The target is an AMP-binding protein from Paenibacillaceae, possibly a single domain of it.

Target sequence: MESESLTYAELNGRANQLARVLRGKGVGADRIVGILAERSLEMIVGILGILKAGGAYLPIDPDYPAERIGYMLEDSGADILLTQKRLEAQTMGFAGEVLHVDDERLYAGDNTDLDHTGSSKDLAYVIYTSGSQEGRRALSWNTGL

Starting minibinder sequence: MDLKNKKYPDDTRVYLDDPEVYDDPDLDYYEVVYSLRFESKDGVVIERLTVPYAKKNKIFLRR

Predicted structure:
């Protein structure tokens, strides 16, 4: 299955709608939201929505064992996980809230750009190495991007 | 990458290209980065942005 493209208006509007859902659930500065999705423009909508809400994204490889996925989410403190409906089984151990980026109900709200709420120094992403204790060192990778 | 602050014409096409894999044979890791390609409606590439995605220790390359 190949997704060819989205227009910028489609990408930006969906990301704005998702960002408002995330803000309503408490996402903001220094909050980490997990994203467990296969490569797709839906994944990009998810990442951009997290960033527009003021949060930081934590990308998680869908092929990791469930125990490893659970560790990353627990260690990072993420209590919201974005995924796709076809990947629901990989999320069964997560105690927080799971949202599906391919659930059209997420994209019903206001699609305009959000007001300024963050700063240029806010955390943008966290990347874990496989089970390594270096998850917190990965935070330094977002500064200057 | 400051993707949340960039603005483009509404009809700009956005593509997700194959990932770039950075594999350093002398280090304990590799990195996966996706690339977004923005094209005008006429097909001219106007910008590319990177999206950091994953980083793995070399021991996982043997899976």
């Amino acid at each position: 299955m190949e997704s060819e493209s989205l227009t910028y208006a489609e990408l930006n509007g969906r990301a704005n709608q998702l960002a408002r859902v995330l803000r309503g659930k408490g996402v903001g500065a220094d909050r980490i939201v997990g994203i467990l999705a296969e490569r797709s423009l839906e994944m990009i909508v998810g990442i951009l929505g997290i960033l527009k809400a003021g949060g930081a994204y934590l990308p998680i490889d869908p092929d990791y064992p469930a125990e490893r996925i659970g560790y990353m989410l627990e260690d990072s403190g993420a209590d919201i996980l974005l995924t796709q409906k076809r990947l629901e089984a990989q999320t069964m151990g997560f105690a927080g809230e799971v949202l599906h980026v391919d659930d059209e109900r997420l994209y019903a709200g206001d699609n305009t750009d959000l007001d300024h709420t963050g700063s240029s120094k806010d955390l943008a992403y966290v990347i874990y190495t496989s089970g390594s204790q270096e998850g917190r060192r990965a935070l330094s990778w977002n500064t200057g991007l | 990458m400051d993707l949340k602050n960039k603005k483009y014409p509404d009809d700009t096409r956005v593509y997700l290209d194959d990932p770039e894999v950075y594999d350093d044979p002398d280090l304990d890791y590799y990195e996966v980065v996706y690339s977004l390609r923005f094209e005008s409606k006429d097909g001219v590439v106007i910008e590319r942005l990177t999206v950091p995605y994953a980083k793995k220790n070399k021991i996982f390359l043997r899976r």

All structures and outcomes described here are computed predictions, and none rests on measurement.

## Variant 1: N57S

Binding under N57S is predicted to be preserved. Binder loop residue N57 only grazes target T129 and S130, and serine makes no lasting contact, so little seems to be at stake. The pose shifts, and the starting design remains the reference.

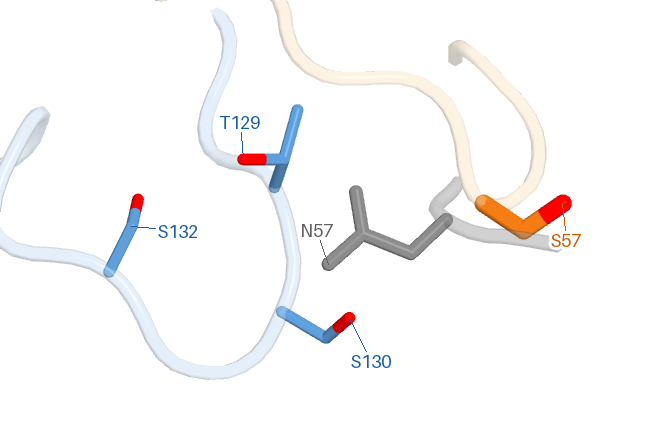
N57S near target T129, S130 and S132, with the old side chain gray, the new one orange and target residues blue. The close-ups each come from a single predicted structure, whose polar contacts are dashed; the text goes by what most predictions agree on, which may be fewer bonds.

## Variant 2: L16Y+K56H

Per the model, L16Y+K56H probably impairs recognition of the target. Binder L16, in the first strand, rests against target R39, S40, L41 and I44; the bulkier tyrosine loses I44. Histidine at binder loop position 56 gives up the salt bridge to target D61, and the pose shifts. Either loss could contribute, and neither replacement is kept.

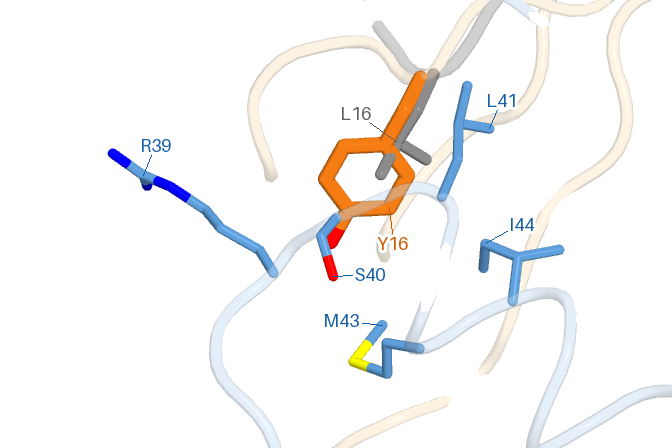
L16Y beside target R39, S40, L41, M43 and I44.

## Variant 3: K4R+R13K+L16R+R63K

The predicted effect of K4R+R13K+L16R+R63K is unfavorable. Binder R4 adds a hydrogen bond to the target L51 backbone, but K13 loses the one to target S5, and K63 contributes little contact. Binder R16 retains leucine's neighbors while bringing positive charge near target R39, which loses its bonds to binder D17 and D18. Repulsion is plausible but not isolated. The reference stands.

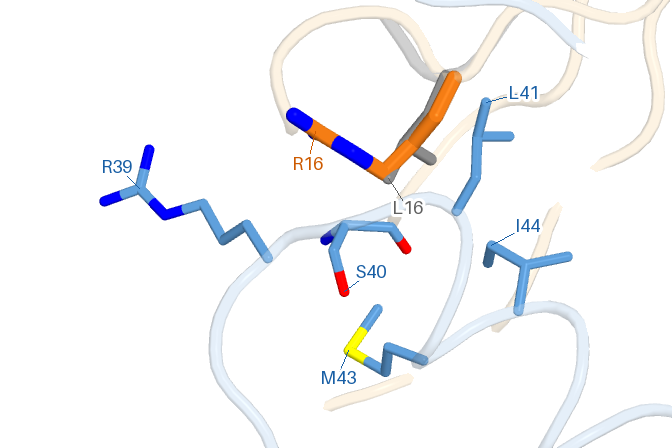
L16R beside target R39, S40, L41, M43 and I44.

## Variant 4: V51T

Binding under V51T is expected to be about the same. In the binder's fourth strand, threonine trades valine's packing against target I44 for a hydrogen bond to target Y57. The two similarly sized residues may offer comparable benefits, and valine stays.

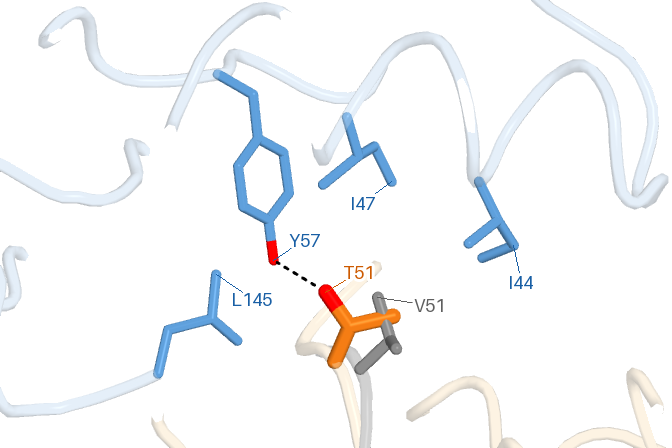
V51T among target I44, I47, Y57 and L145.

## Variant 5: D18H

In the model, D18H probably leaves recognition intact. The binder loop loses its salt bridge to target R39, which histidine scarcely reaches. This single replacement suggests that the ion pair is dispensable, but it is not adopted.

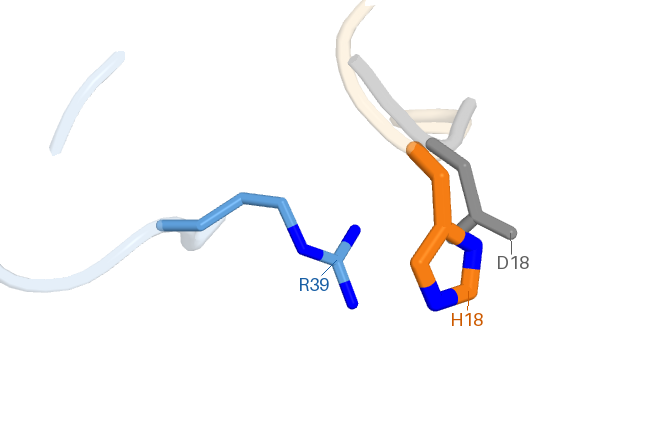
D18H near target R39.

## Variant 6: L3H+V14T+Y34H+L36K

The computed effect of L3H+V14T+Y34H+L36K is strongly unfavorable. In the reference, binder L3 meets target L48, V14 meets target Y8 and L11, Y34 meets target R39 and M43, and L36 meets target I44. All four become more polar, which probably suits this largely hydrophobic surface poorly. No reliable pose emerges, so the new contacts are unknown, and the variant is discarded.

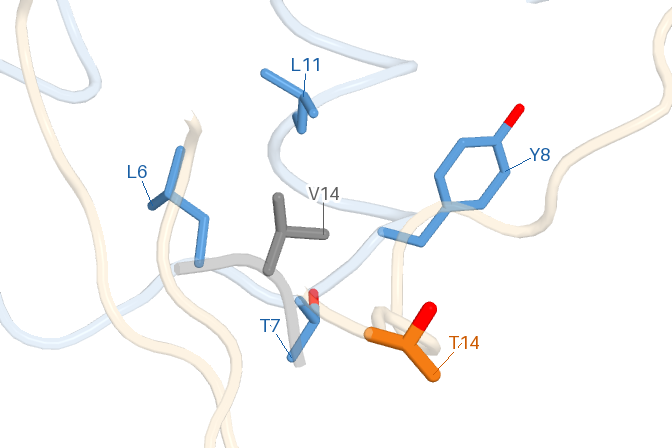
V14T, laid onto the earlier design's pose, beside target L6, T7, Y8 and L11.

## Variant 7: M1I+K7D

Binding under M1I+K7D is predicted to be impaired. Isoleucine gives the binder's N-terminus a contact with target L48, but charge reversal at loop position 7 removes the salt bridge to target D113. The pose shifts, and binder K4 and K6 lose contacts too. The reversal may have loosened this loop; neither replacement is retained.

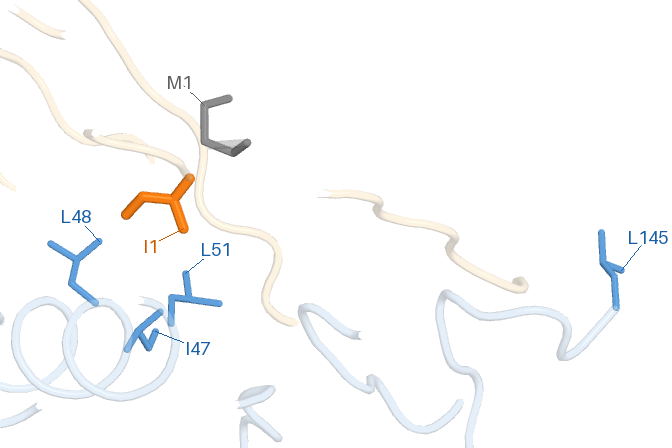
M1I near target I47, L48, L51 and L145.

## Variant 8: Y53F+K55E

According to the model, Y53F+K55E probably leaves recognition unchanged. Binder strand residue 53 loses its hydrogen bond to the target A37 backbone but still packs against target M43 and P59. In a shifted pose, binder E55 replaces lysine's glancing contacts with a salt bridge to target R137 and a backbone hydrogen bond to target Y64. Gains and losses may cancel, and the reference is unchanged.

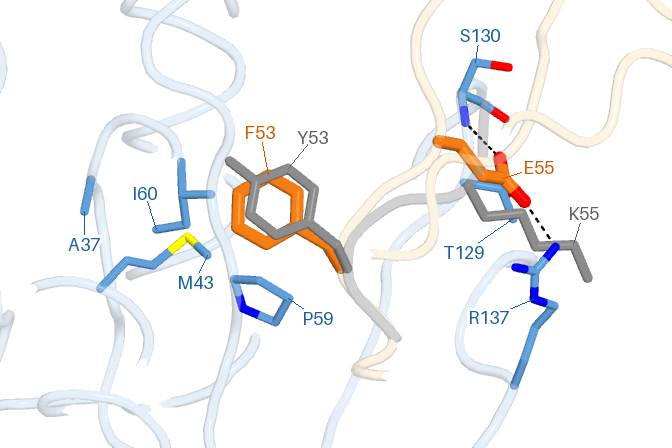
Y53F+K55E with target A37, M43, P59, I60, T129, S130 and R137.

## Variant 9: L27H

The predicted effect of L27H is favorable. Neither residue at this binder loop position holds a steady target contact, so local contacts do not explain the gain. Elsewhere, binder M1 gains a backbone hydrogen bond with target T143, and binder V51 and K55 pack against target I47 and I127, respectively. This variant becomes the reference.

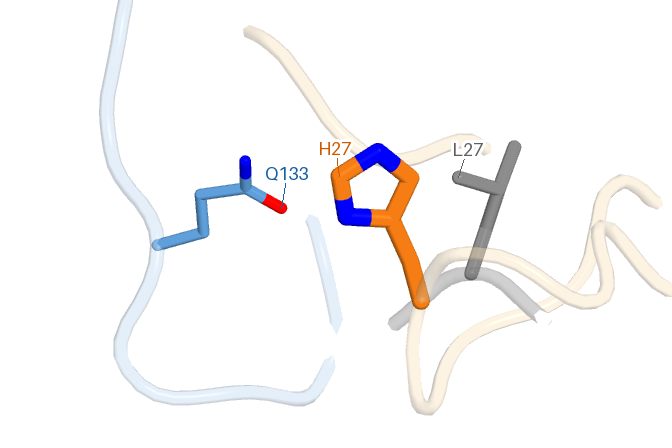
L27H near target Q133.

## Variant 10: K55L+K56F+N57M+L61Y

Binding under K55L+K56F+N57M+L61Y is predicted to be severely impaired. Binder F56 takes over the contact with target I127 from position 55, while L55, M57 and Y61 find no stable partner. The pose shifts, and binder M1 loses its bond to target T143. Hydrophobic groups left without partners may be costly in this loop, and the set is dropped.

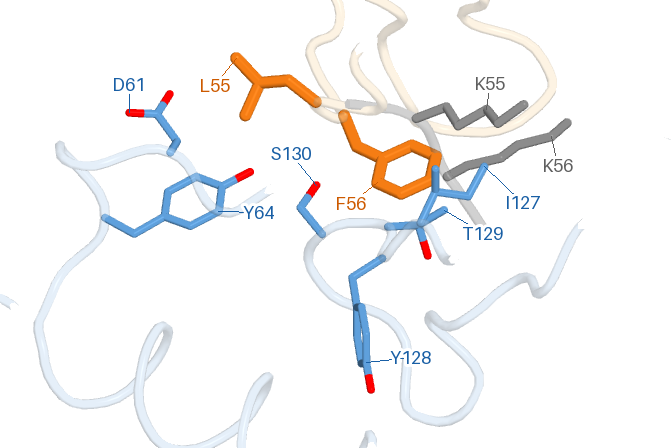
K55L+K56F, with the old binder laid onto the new pose, near target D61, Y64 and I127 to S130.

## Variant 11: Y8F+Y34R

Per the model, Y8F+Y34R probably enhances recognition. Binder F8 packs against target Y8 as tyrosine did, so the hydroxyl appears unnecessary. In the third strand, binder R34 keeps the packing against target R39 and M43, despite placing like charges close together. The contacts do not account for the improvement, and neither replacement can be credited alone. Both enter the reference.

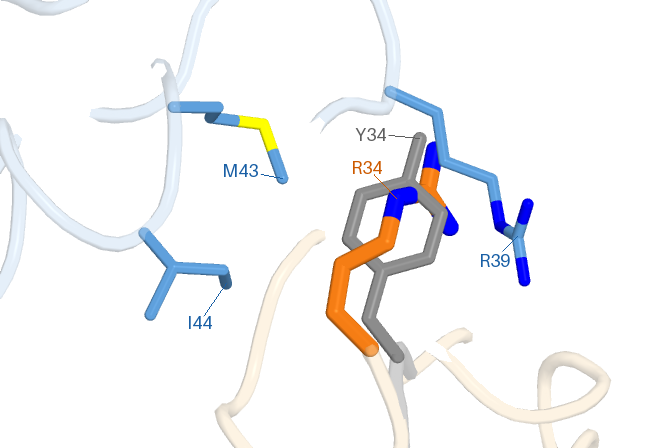
Y34R beside target R39, M43 and I44.

## Variant 12: M1A+R34E+V51I+K56E

The computed effect of M1A+R34E+V51I+K56E is roughly neutral. Binder A1, like methionine, only brushes the target. Binder E34 turns the like-charge pairing with target R39 into a salt bridge, I51 extends its packing from target I47 to M43 and P59, and E56 makes a backbone hydrogen bond to target R68. Losses at binder P52, Y53 and K55 in the shifted pose may offset these gains. The reference stands.

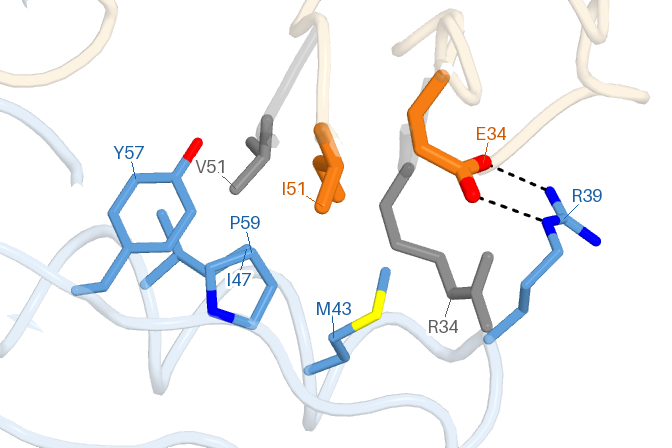
V51I+R34E, with the old binder laid onto the new pose, near target R39, M43, I47, Y57 and P59.

## Variant 13: F8Y+R13K

Binding under F8Y+R13K is expected to be much weaker. The restored binder tyrosine still packs against target Y8, while K13 again loses the hydrogen bond to target S5. The pose shifts, and backbone bonds from binder D10 to target Y8 and binder D17 to target R39 disappear. Lysine at position 13 has now accompanied two setbacks, though never alone. The variant is set aside.

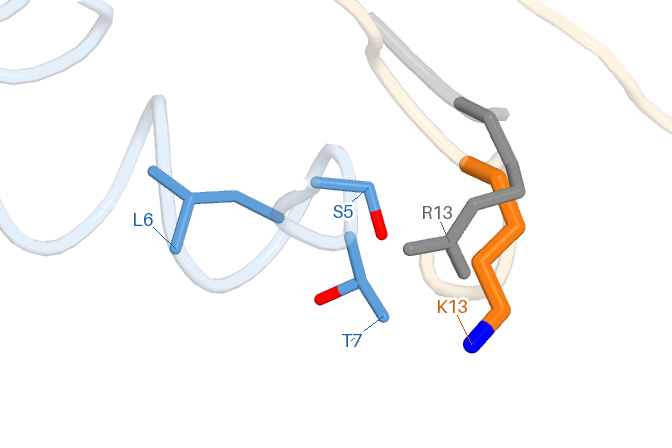
R13K beside target S5, L6 and T7.

## Variant 14: K4L+D17E+E39K+K56E

In the model, K4L+D17E+E39K+K56E probably preserves recognition. Binder L4 keeps the contact with target L51 and adds target K52, while E17 retains the backbone bond to target R39. Binder position 39 stays off the interface, and E56 exchanges faint contacts for hydrogen bonds to target Y64 and S130. The added contacts bring no evident advantage, and nothing is carried forward.

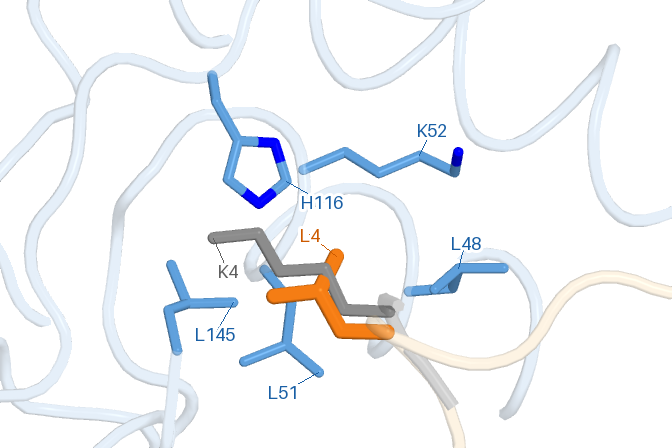
K4L near target L48, L51, K52, H116 and L145.

## Variant 15: R13N+Y15F

The predicted effect of R13N+Y15F is negligible. Binder F15 packs against target S5 as tyrosine did. Binder N13 loses the hydrogen bond to target S5, and binder D10 its backbone bond to target Y8. These losses alone therefore seem unable to explain variant 13. The reference is retained.

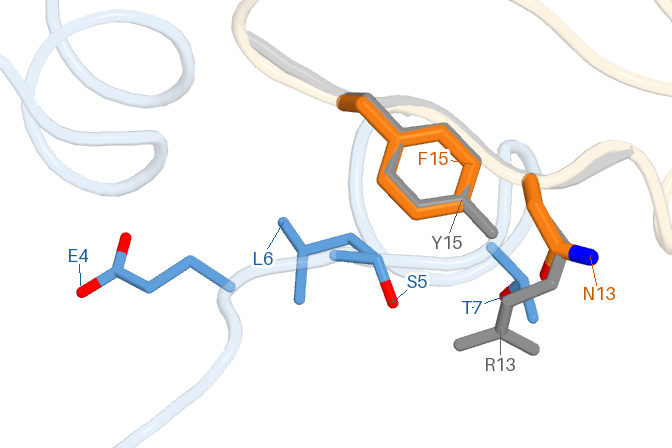
R13N+Y15F along target E4, S5, L6 and T7.

## Variant 16: K4A+D17L+S35T+A54P

Binding under K4A+D17L+S35T+A54P is predicted to be improved. Binder A4 largely gives up packing against target L51, L17 keeps the backbone bond to target R39, and position 35 remains off the interface. Where alanine only grazed target I127, binder P54 packs against target L58 and forms a backbone hydrogen bond to target Y64. The pose shifts, bringing binder Y29, Y30 and L49 to target I127, D61 and I47, respectively. Proline's rigidity may favor this arrangement, although its effect is not isolated. All four replacements are kept.

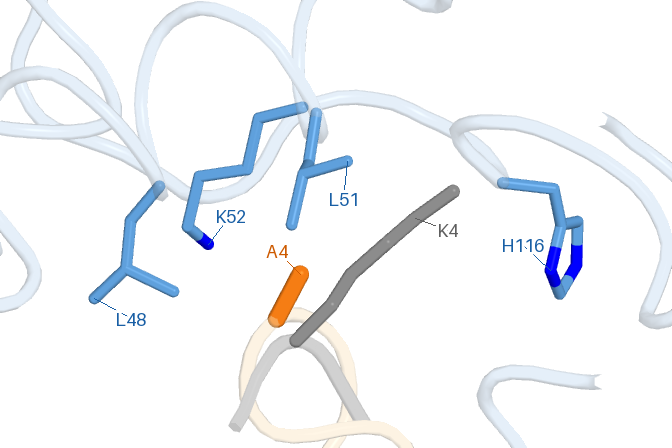
K4A near target L48, L51, K52 and H116.

## The resulting design and the target's preferences

Variant 16 is the best design overall, carrying K4A, Y8F, D17L, L27H, Y34R, S35T and A54P. Its interface is modelled with confidence, and its predicted binding is far better than that of the starting design.

Final sequence: MDLANKKFPDDTRVYLLDPEVYDDPDHDYYEVVRTLRFESKDGVVIERLTVPYPKKNKIFLRR

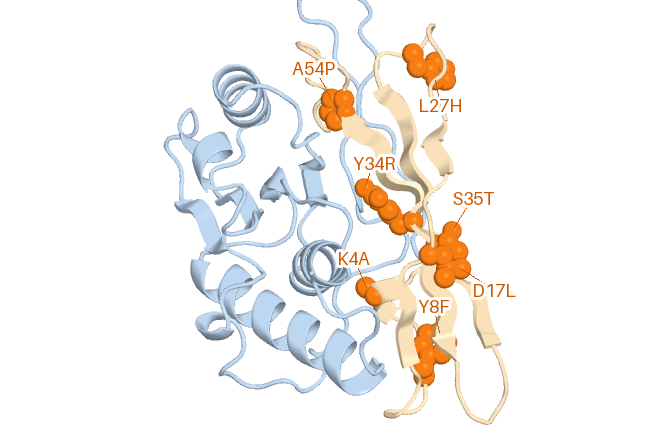
The final complex, with the target pale blue, the binder pale orange and side chains that differ from the start as orange spheres.

The predictions favor a binder whose residues 10 to 14 pair through the backbone with target L6 to A9, supported by nonpolar side chains: binder F8 against target Y8, V14 against target Y8 and L11, and L3, L16, L36 and L49 along the helix bearing target I44, I47 and L48. Binder V51 to P54 cover a second patch around target L58, P59, Y125 and I127, where aliphatic residues, proline and an aromatic ring fit well. Lysine at binder position 7, opposite target D113, appears worth keeping.

Other positions seem permissive. Binder position 34 accepts either charge, position 17 bonds through its backbone with acidic or nonpolar side chains, and the salt bridge at position 18 appears optional. The predictions disfavor making the hydrophobic contacts polar together, loading binder positions 55 to 57 with hydrophobic groups, and introducing tyrosine or arginine at 16, lysine at 13 or aspartate at 7. Each of these cautions comes from combined replacements, so the individual contributions remain uncertain.